Mutations in a nanobody designed against a nucleoside diphosphate kinase regulator

A strand arginine, lying near a tyrosine, a histidine and several valines, marked the site on the target, the nucleoside diphosphate kinase regulator from Cystobacterineae. All structures and effects described here were computed, not measured.

Target sequence: MTTPNRILVTTENLERLSHLVEKLGNGRYADQVAQLEVELARAEVVPSSELPPDVVTMNSRVLFEVEGTGERRIVTLSWPNEANLDPSRVSVLAPVGIALLGLRPGDVFEYAVPGDHRRRLKVLQVIYQPESESRPTPPQAA

Starting nanobody (VHH) sequence: QVQLQESGGGLVQPGGSLRLSCAASGTIIINPAMGWYRQAPGKERELVASILGEDDKKYAESVEGRFTISRDNVKNTLYLQMNSLKPEDTAMYYCRDDDFGSWGQGTQVTVSS

Folding the sequences together gives this model.
């Protein structure tokens, strides 16, 4: 269960996530899709050009901490069909992935796992965000 | 992503015991939320046992007192000790990483006289 704070999602990503929800909503991923839909219903939608650079978005590389253990991990939040590209990727349909979407450093969120267990994560840093890399900057040396 | 491989299934007589193993690799956090699930033919998949951390274990009512979930954090291996097996325990048993939503391929347990 995500905290009551709103999350930020870009217009482009909301559209793609909505198509994903429609495509997978009647299949084996129905429970994950339902959880993602709840989070998207609470999202504040912004244009990609207005997304703050510290917001977790699709294909962000994120440092997070597991509360309780203090363990820190870096993952890339991925579309489901791309999550197998390397070990550091996590699908947006995974509980961790759903929980990370739209958060910022300092945000703590809690989600339920089966057996009435609850898990808490804390976002520490957004290491890479595609939307911030696409904004106009001084020309990059090639 | 987490990769999971189950083993230890087989044919056993009623009252017997089996120990299932699930080796995990890939993106693993310490004390992952994990569980064992089972699906009998024609039935829906059900949670059998789950574990979070060292001491937070839950069991389905039908197996409580007979099954024990445990794990070895050094080997990244999840276990299910199944004692006093009954014919109704016959099913395909699956390991799942509940944080990342990854499933193993399953291992068959058959309890038959």
């Amino acid at each position: 269960m995500t905290t009551p704070n709103r999350i930020l999602v870009t217009t482009e990503n909301l559209e793609r996530l909505s198509h994903l929800v429609e495509k997978l909503g009647n299949g084996r991923y129905a429970d994950q899709v339902a959880q993602l839909e709840v989070e998207l219903a609470r999202a504040e939608v912004v244009p990609s050009s207005e997304l703050p650079p510290d917001v977790v978005t699709m294909n962000s590389r994120v440092l997070f901490e597991v509360e309780g253990t203090g363990e820190r991990r870096i993952v890339t939040l991925s579309w489901p069909n791309e999550a197998n590209l390397d070990p550091s990727r996590v699908s947006v349909l995974a509980p961790v992935g759903i929980a990370l979407l739209g958060l910022r450093p300092g945000d703590v969120f809690e989600y339920a796992v089966p057996g009435d267990h609850r898990r808490r994560l804390k976002v520490l840093q957004v290491i890479y965000q595609p939307e911030s890399e696409s904004r106009p900057t001084p020309p990059q040396a090639a | 992503q987490v990769q999971l491989q189950e083993s230890g299934g087989g044919l056993v007589q009623p009252g017997g015991s089996l120990r299932l193993s699930c080796a995990a690799s890939g993106t693993i956090i310490i004390n992952p939320a994990m569980g064992w699930y089972r699906q009998a033919p024609g039935k829906e998949r059900e949670l059998v046992a789950s574990i979070l951390g060292e001491d937070d274990k839950k069991y389905a009512e039908s197996v409580e007192g007979r099954f024990t979930i445990s794990r070895d954090n050094v080997k990244n291996t999840l276990y299910l000790q199944m004692n006093s097996l009954k014919p109704e325990d016959t099913a395909m048993y699956y390991c799942r990483d509940d944080d990342f939503g990854s499933w193993g391929q399953g291992t068959q347990v058959t309890v038959s006289s």

Residues were numbered sequentially along each chain, not by an antibody scheme. In the starting model, binder Asp99 in CDR3 formed a salt bridge with target Arg119. CDR1 ran past target Val66, Glu71 and Arg73, and CDR2 faced Gly115 and His117. Each mutant was made from, and compared with, the best design so far, termed the working design.

The predicted effect of T27L with I28N on binding was neutral. In CDR1, Thr27 had made no steady target contact, and Ile28 had hydrogen bonded to target Arg73 through its backbone, which may not require a particular side chain. The mutant could not be placed with confidence, and neither mutation was kept.

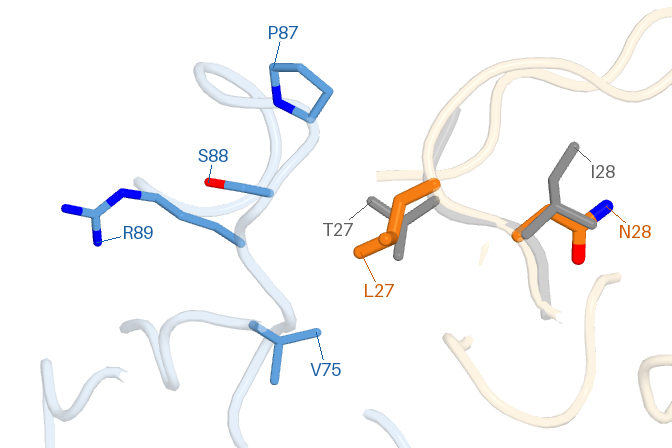
T27L and I28N near target Val75, Pro87, Ser88 and Arg89, with old side chains gray, new ones orange and target residues blue. In every panel, a dashed line is a polar contact in that particular model; the text follows the consensus of the predictions, so the two can differ.

No effect on affinity was expected from K57I in CDR2. Lys57 had only grazed target His117, so there was probably little to lose. The mutant's pose was uncertain, and lysine was retained.

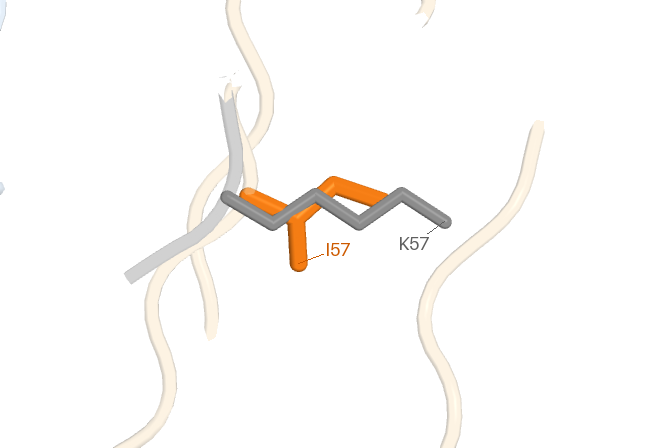
K57I, with no target residue close enough to be drawn.

With A33E in CDR1, modelled target engagement was reduced relative to the working design. Ala33 had rested against target Val113. No reliable pose emerged for the mutant, but a longer, charged side chain plausibly fitted this nonpolar contact poorly. Alanine stayed.

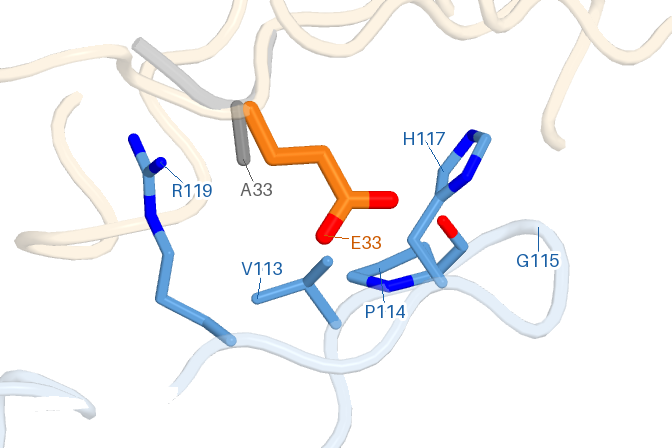
A33E laid onto the earlier design's pose, with target Val113, Pro114, Gly115, His117 and Arg119.

The computed effect of S50G on binding was neutral. Glycine removed the CDR2 hydroxyl that had hydrogen bonded to target His117, suggesting that this bond contributed little, although the mutant's placement was unresolved. The mutation was not adopted.

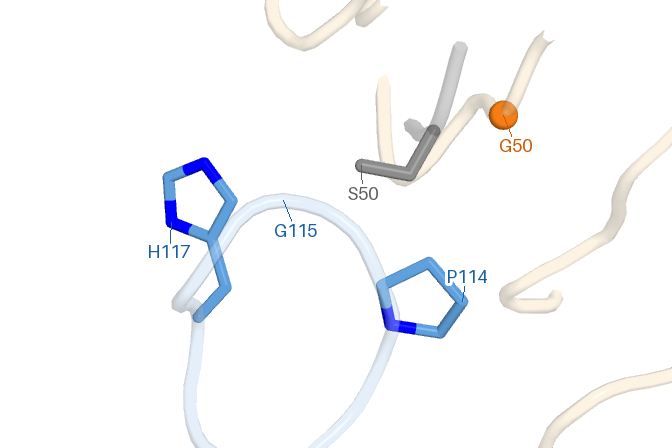
S50G beside target Pro114, Gly115 and His117.

The expected effect of D98E on affinity was beneficial. This CDR3 residue lay against target Val113 and Pro114 both before and after, while binder Gln1 gained a backbone-to-backbone hydrogen bond with target Asp86. The extra methylene may have let the side chain cover the nonpolar surface while holding its charge farther out. D98E entered the working design.

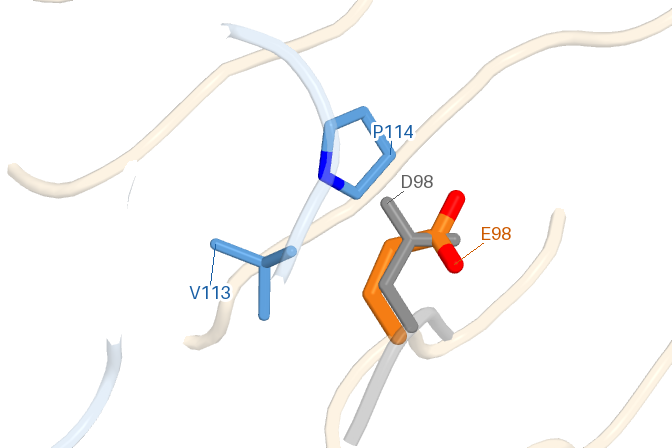
D98E beside target Val113 and Pro114.

Predicted engagement fell with E98Q. Glutamine still contacted target Val113 and Pro114, and binder Ser50 gained a hydrogen bond to target His117, but binder Lys58 lost its contact with target Gly115. Since glutamine matches glutamate in length and aspartate matches it in charge, the position appeared to benefit from both properties, though no salt bridge explained the preference. Glu98 was retained.

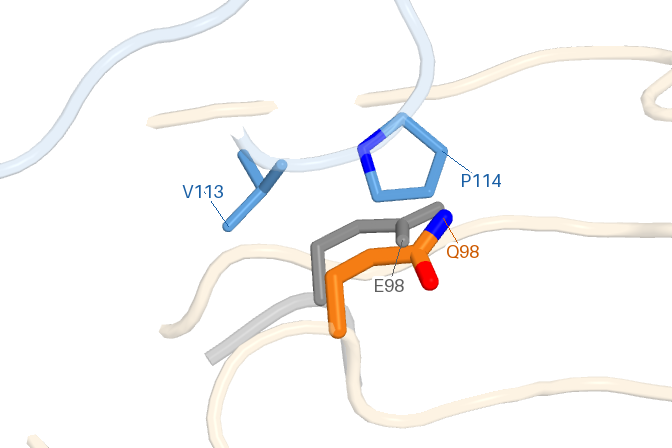
E98Q beside target Val113 and Pro114.

The effect of P32V on modelled binding was a reduction. Pro32 in CDR1 had only brushed target Arg119, and valine made similarly faint contact with Arg73 and Arg119. Its neighbours changed more: Ile28 lost its backbone hydrogen bond to target Arg73, and Ile30 lost both its bond to and its packing against target Glu71. New contacts from binder Thr27, Asn31 and Ser50 did not compensate. Proline, which restricts the backbone, may have held the loop in shape, and it was kept.

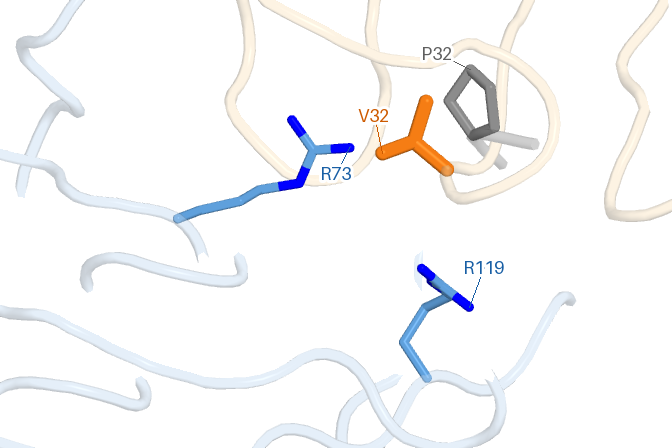
P32V near target Arg73 and Arg119.

No change in affinity was expected from S50Y. Ser50 now made only slight contact with target Pro114 and Gly115, whereas tyrosine lay against Pro114 and hydrogen bonded to its backbone. The added contacts brought no evident advantage, which, together with S50G, suggested a tolerant position. Serine remained.

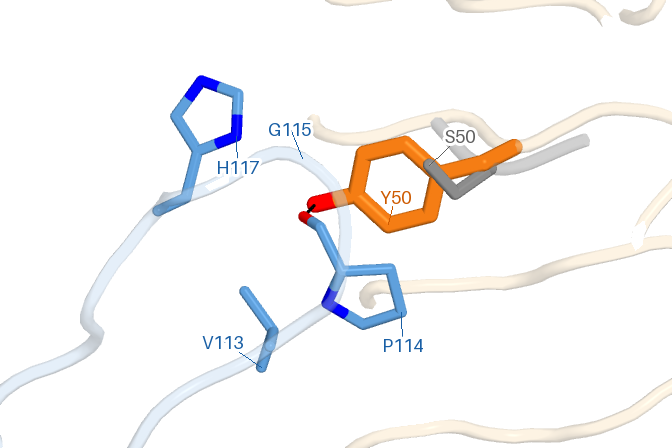
S50Y beside target Val113, Pro114, Gly115 and His117.

Computed engagement was greatly reduced by I28M with D99Y, and both were discarded. Besides its salt bridge to target Arg119, Asp99 had packed against and hydrogen bonded to target Tyr111, and its backbone had bonded to that of target Val96. Ile28 had offered a backbone bond to target Arg73. Exchanging a small carboxylate for a bulky neutral ring was the likelier cause, but the mutant had no dependable pose and the two mutations were not separated.

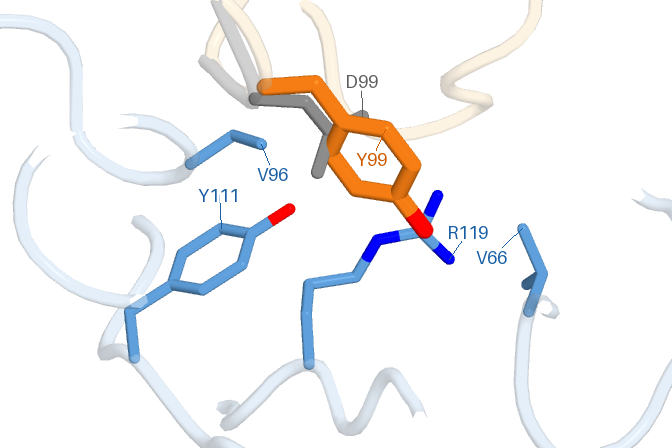
D99Y laid onto the earlier design's pose, with target Val66, Val96, Tyr111 and Arg119.

Judged against the working design, I29V lowered predicted binding. Ile29 in CDR1 had only just reached target Phe64, Val66, Glu71, Arg73 and Arg119. A side chain one carbon smaller may have fallen short of that surface, although the mutant's pose was too uncertain to show this. The mutation was dropped.

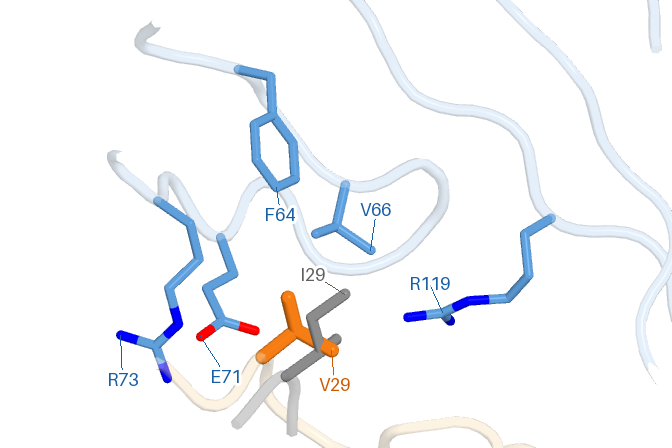
I29V near target Phe64, Val66, Glu71, Arg73 and Arg119.

The expected effect of L52I with D99N on affinity was strongly detrimental. Leu52 in CDR2 had lain against target His117 and Arg119, and the mutant could not be positioned reliably. Asparagine preserves the size of Asp99 but cannot form its salt bridge, so both large losses were consistent with a need for that charge. Altered branching at position 52 may also have contributed. Neither mutation was kept.

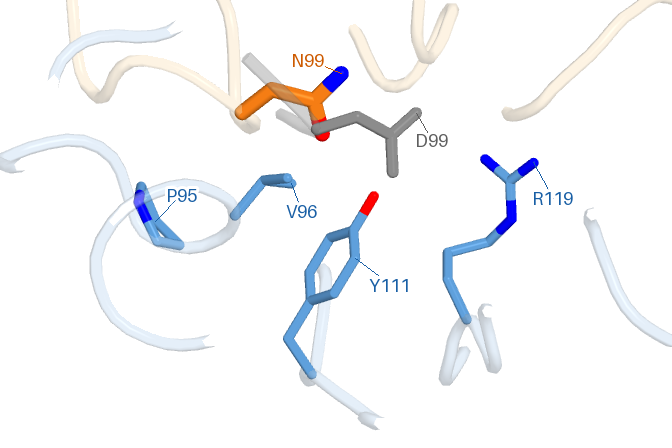
D99N near target Pro95, Val96, Tyr111 and Arg119.

Modelled engagement improved with I30S in CDR1. Ile30 had pressed a hydrocarbon side chain against target Glu71 while bonding to it through the backbone. Serine preserved the backbone bond and added one from its hydroxyl, probably a better partner for a carboxylate. I30S joined D98E in the working design.

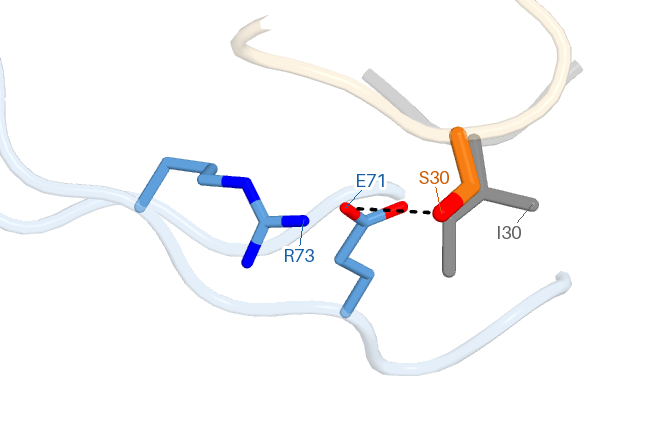
I30S beside target Glu71 and Arg73.

The predicted effect of I29F with D55S on binding was an improvement. Ile29 by then packed against target Phe64 and Val66, and phenylalanine extended this contact to Glu71, Arg73 and Val96. Position 55 in CDR2 had no steady target contact in either form. Elsewhere, binder Asn31 gained a backbone bond to target Arg119, and binder Lys58 a salt bridge to target Asp116, while binder Leu47, Leu52 and Asp56 each lost an interaction. Fuller coverage by the ring would agree with the loss seen for valine, but removing a negative charge near Lys58 may also have helped. Both mutations were carried forward.

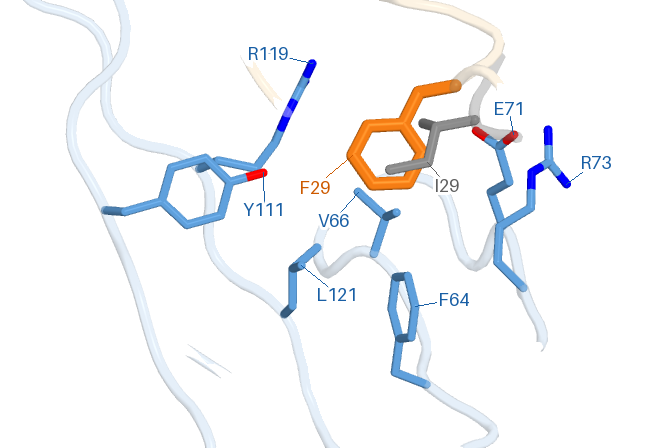
I29F among target Phe64, Val66, Glu71, Arg73, Tyr111, Arg119 and Leu121.

F100M in CDR3 was expected to be detrimental to affinity. Phe100 had spanned target Val90 and Val96, whereas methionine reached only Val90. Among other shifts, binder Phe29 also lost contact with Val96, the Lys58 salt bridge disappeared, and binder Arg45 approached the like-charged target Arg28. A flexible chain seemed a poor substitute for the broad ring, and Phe100 was retained.

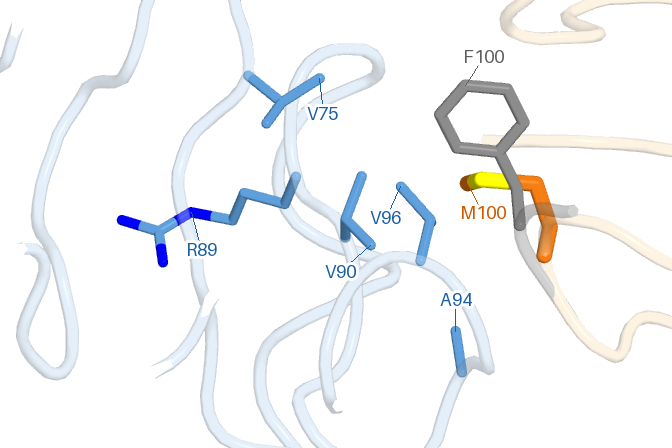
F100M near target Val75, Arg89, Val90, Ala94 and Val96.

With F100I, computed engagement was reduced relative to the working design. Isoleucine also contacted target Val90 without Val96, and binder Phe29 lost its packing against target Arg73 and Val96. Hydrophobicity alone thus appeared insufficient, and the ring may have helped to seat CDR1 as well. The mutation was not kept.

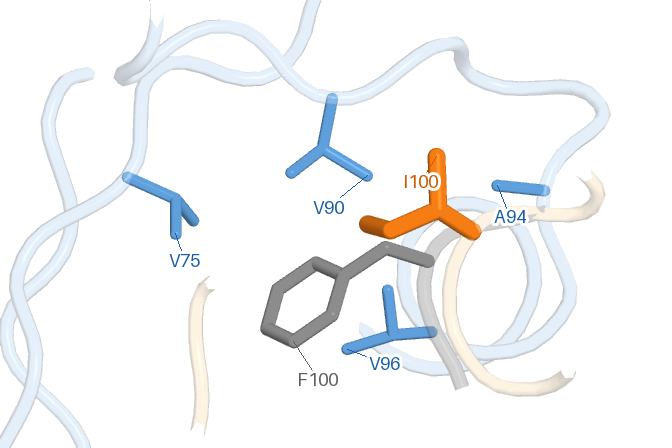
F100I near target Val75, Val90, Ala94 and Val96.

The best design overall carried I29F, I30S, D55S and D98E. It was predicted to bind far better than the starting nanobody, with moderate confidence in the modelled interface.

Final sequence: QVQLQESGGGLVQPGGSLRLSCAASGTIFSNPAMGWYRQAPGKERELVASILGESDKKYAESVEGRFTISRDNVKNTLYLQMNSLKPEDTAMYYCRDEDFGSWGQGTQVTVSS

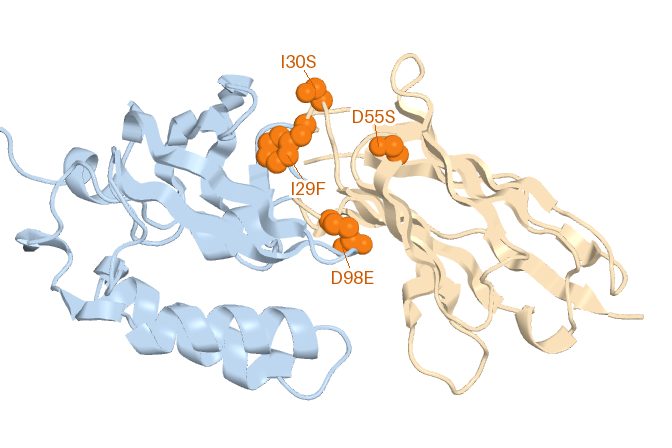
The final complex, with the target pale blue, the binder pale orange and side chains that differ from the start as orange spheres.

The predictions favored a binder with Asp99 facing target Arg119 and Tyr111, and aromatic rings at positions 100 and 29, the first spanning target Val90 and Val96 and the second covering Phe64, Val66 and Val96. The evidence for Asp99 and Phe29 rested on paired mutations. They also favored glutamate at 98 against target Pro114, a small hydrogen bond donor at 30 for target Glu71, and proline at 32, whereas positions 50 and 57 tolerated the changes tried. The changes to avoid were removing the charge at 98 or, probably, 99, placing a long acidic side chain at 33 beside target Val113, shrinking residue 29, and replacing the ring at 100 with an aliphatic chain.